# Mutating a minibinder against a response regulator receiver protein

The target was a response regulator receiver protein from Desulfovibrionaceae, or possibly one domain of it: MQNSILVLDDDIHVRESLVISLEDEEFDVFEAESSEEALNFLEKNHVDLIIVDLRLPGMNGTDFINAANVKWEKVKFIIYTGSPEFSIPFDLARIHNVSKSVFLKPLSSCDVMIDEIRSMLG

The starting design was a 69-residue minibinder: SLRRAERRSPAERARRALLIDLYNYYYLLREAGMPPGAHPTDAEVRAYFRGYPEEHRDIIIEAHREFLQ

Predicted structure:
């Protein structure tokens, strides 16, 4: 059974680069461009892990993670952000399903992120 | 949207790695203030990737032009 990953990011170029990398690693990959779309997708589908951009129009990624974690308790999260000075807020740091490894855009290689995905799902 | 990856040859994987580099360039331009809908010129793309082998730069330029279509 192949693990499934949802990429939540409003930037199509970020999503496409991640999709390319993740599909090469034999994951089932889904995309959402907004927190609202991602929540709707989760109502009908299950994914194992979500890669979350924190800077989203509308509901931001922090609020998305908090809302999704309450309703889908087994889903894991990795933060992927363009904000180099970001520190994980205490709210998110308390969630065991949120990786403590924050990844910064852009990634020239996704190897480290893929290792973290496998560690979290393993 | 639902997508499922197909197995790819080594040559196809190499081409897709160049696409990742191109998409990262577009992201960096957006972060630097390039407006939505604006795109770099062929000359700007070629200059950004000047350190790449010529055959790789040709692939990147072709992909850039296809993206604009």
């Amino acid at each position: 059974m192949q693990n499934s990953i949802l990429v939540l990011d409003d930037d199509i170029h970020v999503r496409e680069s991640l999709v390319i990398s993740l599909e090469d690693e034999e994951f089932d990959v889904f995309e959402a461009e907004s927190s609202e779309e991602a929540l709707n997708f989760l109502e009908k589908n299950h994914v194992d892990l979500i890669i979350v951009d924190l800077r989203l129009p509308g509901m931001n990624g922090t609020d998305f993670i908090n809302a999704a974690n309450v309703k889908w308790e087994k889903v894991k999260f990795i933060i992927y952000t363009g904000s180099p000075e970001f520190s994980i807020p205490f709210d998110l740091a308390r969630i065991h399903n949120v990786s403590k490894s924050v990844f910064l855009k852009p990634l020239s290689s996704c190897d480290v992120m893929i290792d973290e995905i496998r560690s979290m799902l393993g | 949207s639902l997508r499922r990856a197909e197995r790819r040859s080594p040559a196809e994987r190499a081409r897709r790695a160049l696409l990742i580099d191109l998409y990262n360039y577009y992201y960096l331009l957006r972060e630097a203030g390039m407006p939505p809908g604006a795109h770099p010129t062929d000359a700007e793309v070629r200059a950004y990737f000047r350190g790449y082998p010529e055959e790789h730069r040709d692939i990147i330029i072709e992909a850039h032009r296809e993206f604009l279509q």

The site centred on a target helix bearing His13, Val14, Ser17 and Ile20, with acidic Glu23 and Asp24 at one end and the Lys105–Ser108 loop alongside. The binder's first helix lay across this surface, while its arginine-rich N-terminal loop reached toward the target's acidic side chains. All structures and effects on binding described here were inferred by computation, and none was measured.

## 1. Arg16Phe

Predicted affinity decreased with Arg16Phe. In the binder's first helix, Arg16 had rested against target Ile20 and formed a salt bridge with target Glu23. Phenylalanine offers a nonpolar surface but no charge, so losing the bridge is a plausible cause, although the mutant could not be placed reliably on the target.

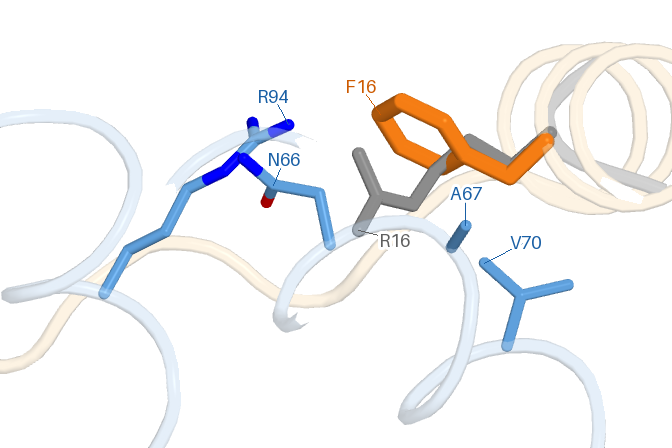
Arg16Phe, with the old binder laid onto the new pose, the old side chain in gray, the new one in orange, and target Asn66, Ala67, Val70 and Arg94 in blue. These views use one predicted model apiece and draw its polar contacts as dashes; the text follows the consensus of the predictions, so the two can differ.

## 2. Tyr27Gly

Tyr27Gly was predicted to diminish binding. Farther along the same helix, the tyrosine had packed against target Val14, Lys105 and Pro106, spanning the site's helix and loop. The mutant's pose was uncertain, but glycine has no side chain to fill that space and may also have loosened the binder's helix.

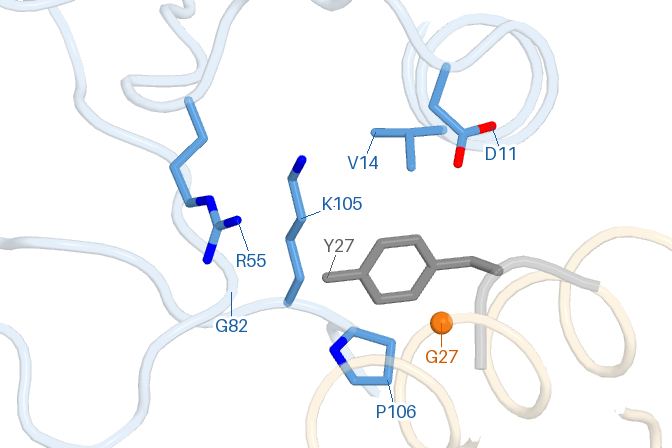
Tyr27Gly beside target Val14, Lys105 and Pro106.

## 3. Arg8His, Tyr23Ser and Leu28Tyr

With Arg8His, Tyr23Ser and Leu28Tyr together, computed binding went down. Binder Arg8 had paired with target Glu23 and Asp24, binder Tyr23 had covered target His13, Glu16 and Ile20, and binder Leu28 had touched target Pro106. No dependable pose emerged, and the loss could not be assigned to one mutation.

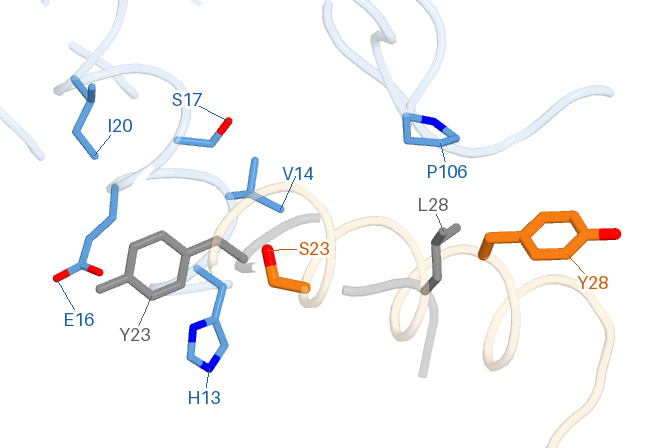
Tyr23Ser and Leu28Tyr with target His13, Glu16, Ile20 and Pro106.

## 4. Arg16Tyr

The Arg16Tyr mutant was a poorer predicted binder than the start. Its placement was unresolved. Tyrosine's hydroxyl can form hydrogen bonds but cannot reproduce the salt bridge to target Glu23, so both aromatic replacements suggested that this position suits a flexible, positive side chain.

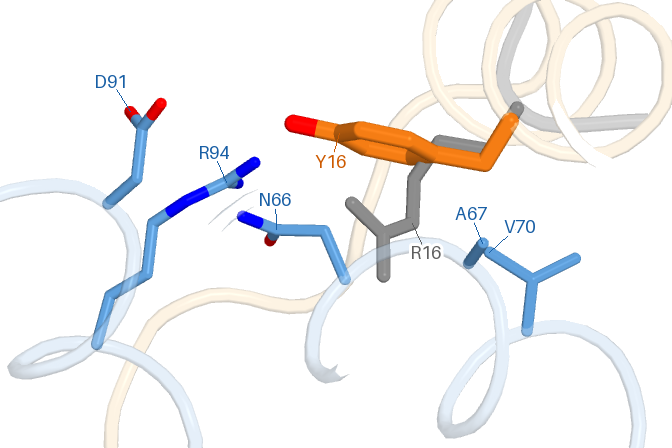
Arg16Tyr, with the old binder laid onto the new pose, near target Asn66, Val70, Asp91 and Arg94.

## 5. Asn24Tyr

Predicted binding was weaker after Asn24Tyr. This first-helix asparagine had sat against target Pro106 and hydrogen-bonded to the backbone of target Leu107. A bulky ring probably could not match the small amide's fit, though the new contacts could not be established.

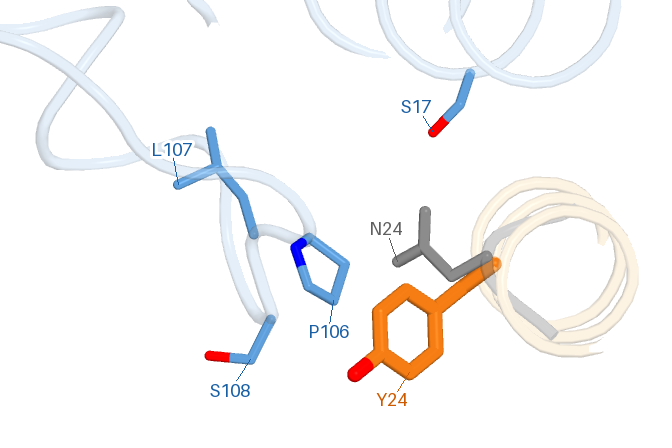
Asn24Tyr with target Ser17, Pro106, Leu107 and Ser108.

## 6. Arg13Phe, Tyr23Ile and Arg30Lys

Combining Arg13Phe, Tyr23Ile and Arg30Lys decreased predicted affinity. Binder Arg13 had only grazed target Asp24, as binder Arg30 had target Asp11 and His13, whereas binder Tyr23 had lain directly against the target helix. With three simultaneous changes and no trustworthy pose, the cause remained open.

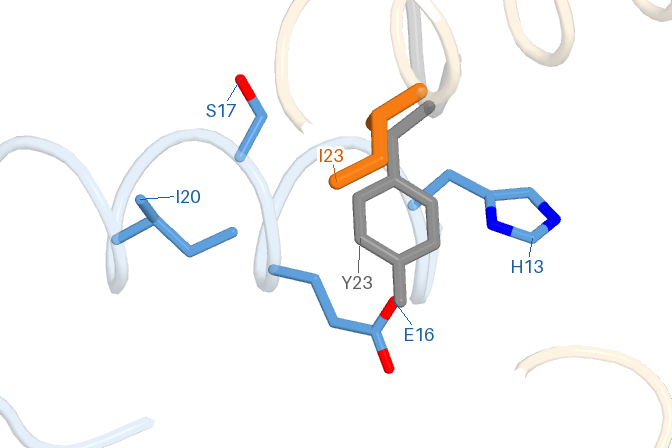
Tyr23Ile beside target His13, Glu16, Ser17 and Ile20.

## 7. Arg3Val, Asn24Leu and Tyr27Ile

Arg3Val, Asn24Leu and Tyr27Ile were jointly predicted to diminish binding. They removed the charge that had paired with target Glu16 and Glu31, the amide that had bonded to target Leu107, and the ring that had met target Val14, Lys105 and Pro106. Their separate effects were unknown, and the modelled complex was too uncertain to interpret.

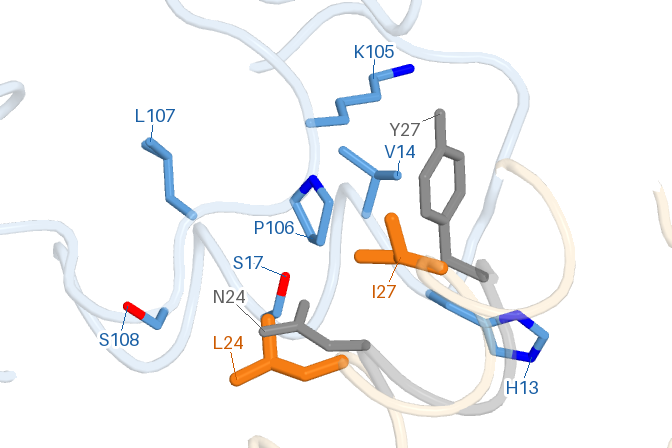
Tyr27Ile and Asn24Leu with target Val14, Ser17, Lys105, Pro106 and Leu107.

## 8. Ala5Ile, Tyr26His and Leu28Thr

Ala5Ile, Tyr26His and Leu28Thr left computed binding about the same and were not kept. Binder residue 5 lost its contact with target Glu23, and the shorter Thr28 only brushed target Pro106. Meanwhile, binder His26 stayed against target His13 and added a hydrogen bond to it, and binder Phe67 reached target Ile12. Gains and losses may have cancelled.

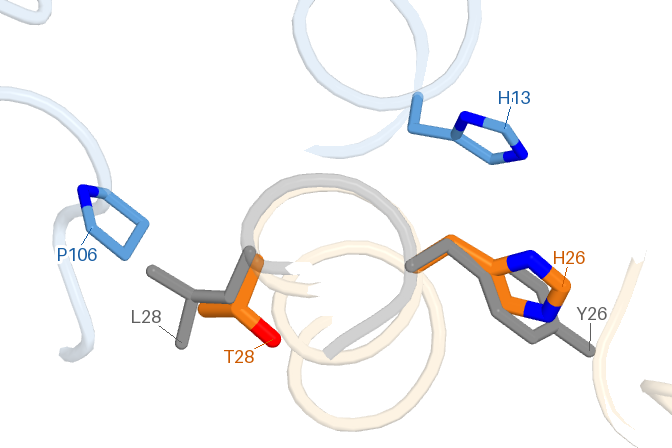
Tyr26His and Leu28Thr with target His13 and Pro106.

## 9. Arg3Thr

Predicted affinity increased with Arg3Thr, making this mutant the best design so far. In the binder's N-terminal loop, salt bridges to target Glu16 and Glu31 gave way to threonine packing against target Glu26. Neighbouring binder Arg4 gained a hydrogen bond to the backbone of target Glu23. The smaller residue may have let the loop settle more favorably, at modest cost because exposed salt bridges often contribute little.

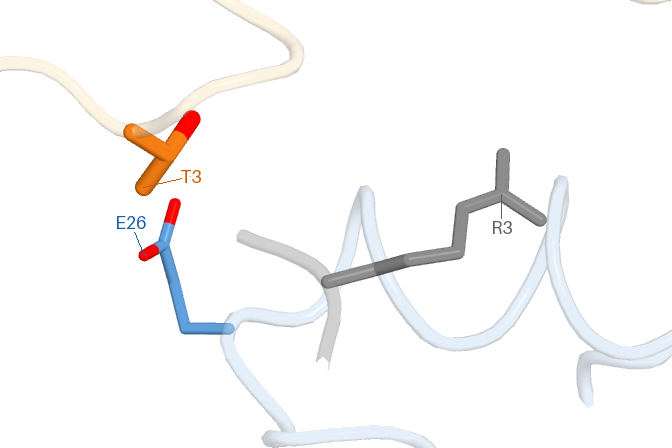
Arg3Thr near target Glu26, with the old binder laid onto the new pose.

## 10. Tyr23Asn

Added to Arg3Thr, Tyr23Asn was predicted to boost binding and was carried forward. The tyrosine had covered target His13, Glu16, Ser17 and Ile20. Asparagine retained the packing against His13 and Glu16 and hydrogen-bonded to His13, while binder Asn24 gained a hydrogen bond to target Ser17. A compact amide apparently suited this largely polar patch better than a broad ring.

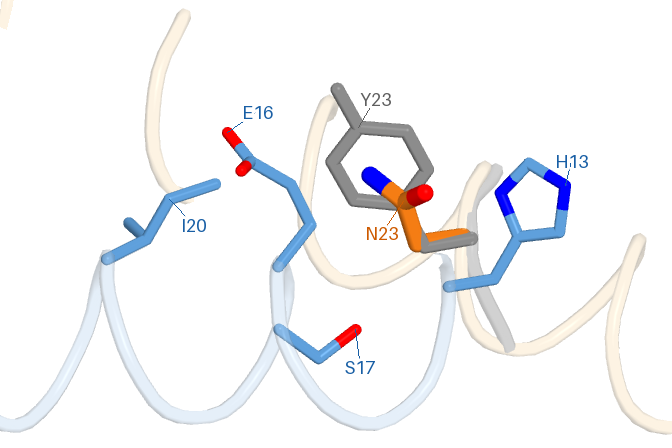
Tyr23Asn beside target His13, Glu16, Ser17 and Ile20.

## 11. Ala5Gly, Arg8Tyr and Arg16Lys

Ala5Gly, Arg8Tyr and Arg16Lys gave a far poorer predicted binder than the best design so far. Binder Ala5 had touched target Asp24, and binder Arg8 had formed a salt bridge with it. Binder Arg16 had bridged to target Glu23 and Asp24 while packing against target Ile20 and bonding to its backbone. Lysine keeps the charge but lacks arginine's spread of hydrogen-bond donors. That may have mattered, but the pose was unreliable and either loop mutation could also have been responsible.

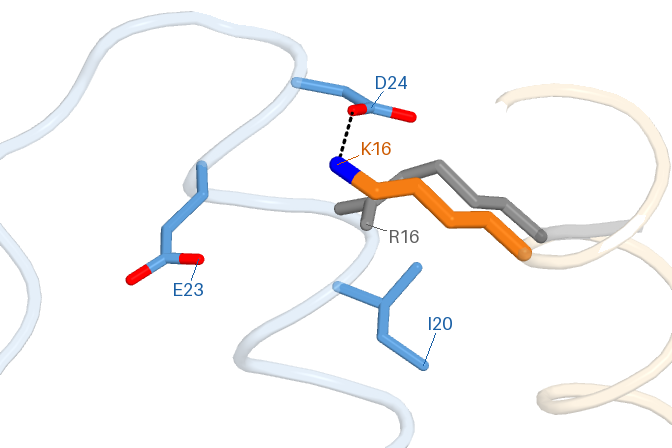
Arg16Lys with target Ile20, Glu23 and Asp24.

## 12. Ala14Leu, Tyr26Leu and Arg30Lys

With Ala14Leu, Tyr26Leu and Arg30Lys, computed binding went up, and all three joined the best design so far. Binder residue 14 made no lasting target contact before or after, and Leu26 took over tyrosine's packing against target His13. Binder Lys30 preserved arginine's salt bridge to target Asp11 and also leaned on His13, while binder Phe67 gained contact with target Ile12. A closer fit around the histidine or leucine's effect on the binder's fold may have helped, but no mutation was tested alone.

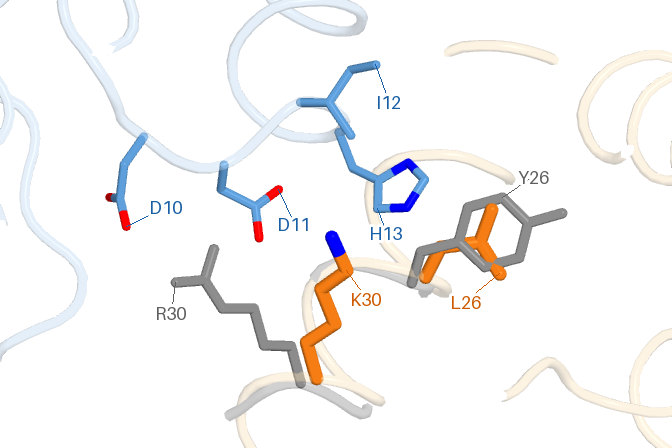
Arg30Lys and Tyr26Leu with target Asp10, Asp11, Ile12 and His13.

## 13. Asn24Leu

On its own, Asn24Leu weakened predicted binding and was dropped. Asparagine had hydrogen-bonded to target Ser17 and the Leu107 backbone while resting on Pro106. Leucine touched only target Ser108, and binder Ile20 lost its backbone hydrogen bond to target Ser17. Since the two side chains are similar in size, the amide's polar interactions probably made the difference.

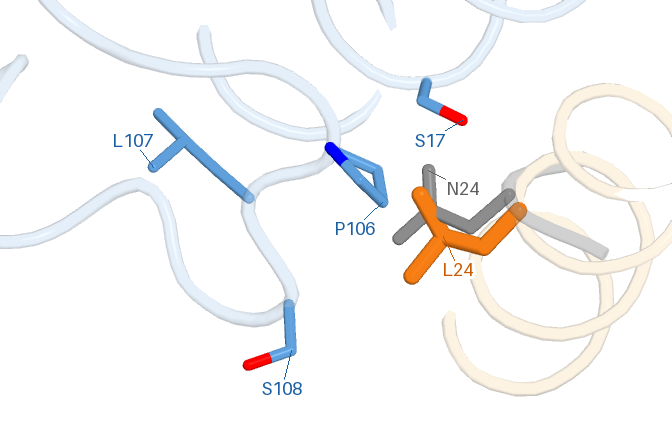
Asn24Leu with target Ser17, Pro106, Leu107 and Ser108.

## 14. Ala63Leu

Predicted affinity was essentially unchanged by Ala63Leu, which was not retained. Neither residue at this third-helix position engaged the target consistently. Elsewhere, binder Leu19 gained packing and Asn23 a hydrogen bond with target Glu16, while binder Ile20 and Asn24 lost their hydrogen bonds to target Ser17, possibly an even trade.

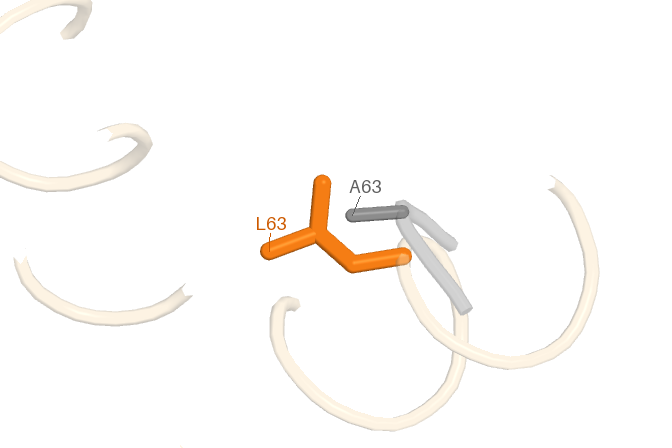
Ala63Leu, with no target residue close enough to be drawn.

## 15. Glu31Gln

Glu31Gln made little difference to computed binding, so the glutamate stayed. This first-helix residue had paired with target Arg55 in the starting design, but had no persistent partner in the best design so far. Glutamine found none either, which may explain why removing the charge mattered so little.

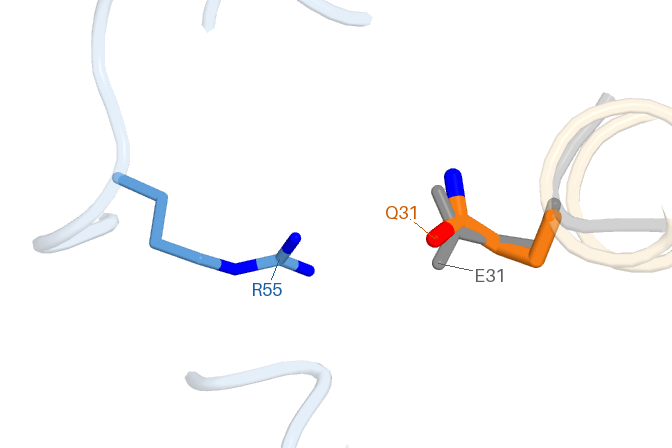
Glu31Gln near target Arg55.

## 16. Ile20Gln

Ile20Gln made predicted binding much weaker. The binder's isoleucine had packed against the target's own Ile20, with its backbone hydrogen-bonded to target Ser17. Glutamine touched both residues and bonded to target Ser21, but the backbone bond disappeared, as did the contact between binder Leu19 and target Ile20. The new hydrogen bond probably could not repay the cost of putting a polar group into a hydrophobic contact.

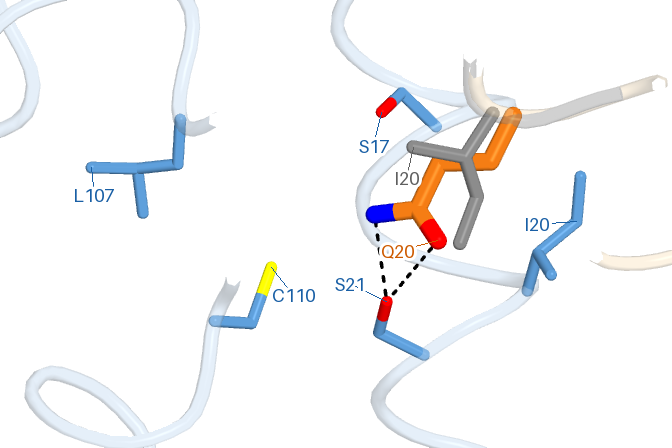
Ile20Gln with target Ser17, Ile20, Ser21, Leu107 and Cys110.

## The final design and what the target wants

Mutant 12 was the best overall and a far better predicted binder than the start. It carried Arg3Thr, Ala14Leu, Tyr23Asn, Tyr26Leu and Arg30Lys: SLTRAERRSPAERLRRALLIDLNNYLYLLKEAGMPPGAHPTDAEVRAYFRGYPEEHRDIIIEAHREFLQ

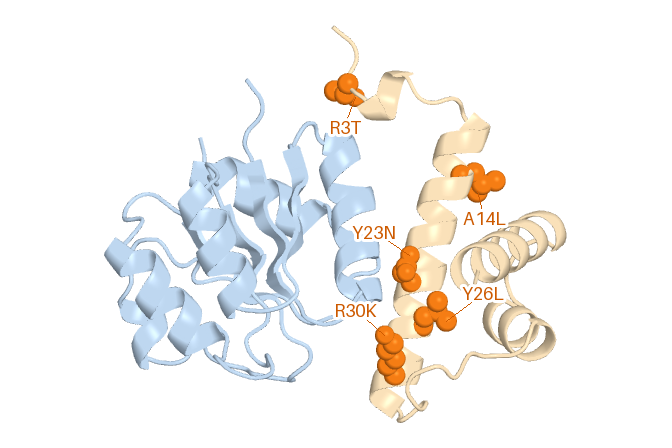
The whole final complex, with the target pale blue, the binder pale orange and the side chains that differ from the start as orange spheres.

The predictions favored a binder helix whose chemistry matched each stretch of the site. Binder Arg16 met the acidic target pair Glu23 and Asp24, and hydrophobic binder Leu19 and Ile20 covered target Ile20. Small amides suited binder positions 23 and 24, the first bonding to target His13 and the second to target Ser17 and the Leu107 backbone. Aromatic Tyr27 and nonpolar Leu28 of the binder packed around target Pro106.

At the edges, binder Leu26, Lys30 and Phe67 surrounded target His13, with the lysine's charge facing target Asp11. In the binder's loop, the predictions preferred threonine to arginine at position 3, while Arg4 and Arg8 paired with target Asp28 and Asp24, respectively. Binder positions 31 and 63 tolerated the changes tried.

The predictions argued against aromatic residues at binder position 16, polar glutamine at 20, a bulky or nonpolar replacement at 24, and glycine at 27. They favored added hydrogen bonds on the polar part of the site, provided the hydrophobic contact at binder position 20 stayed intact.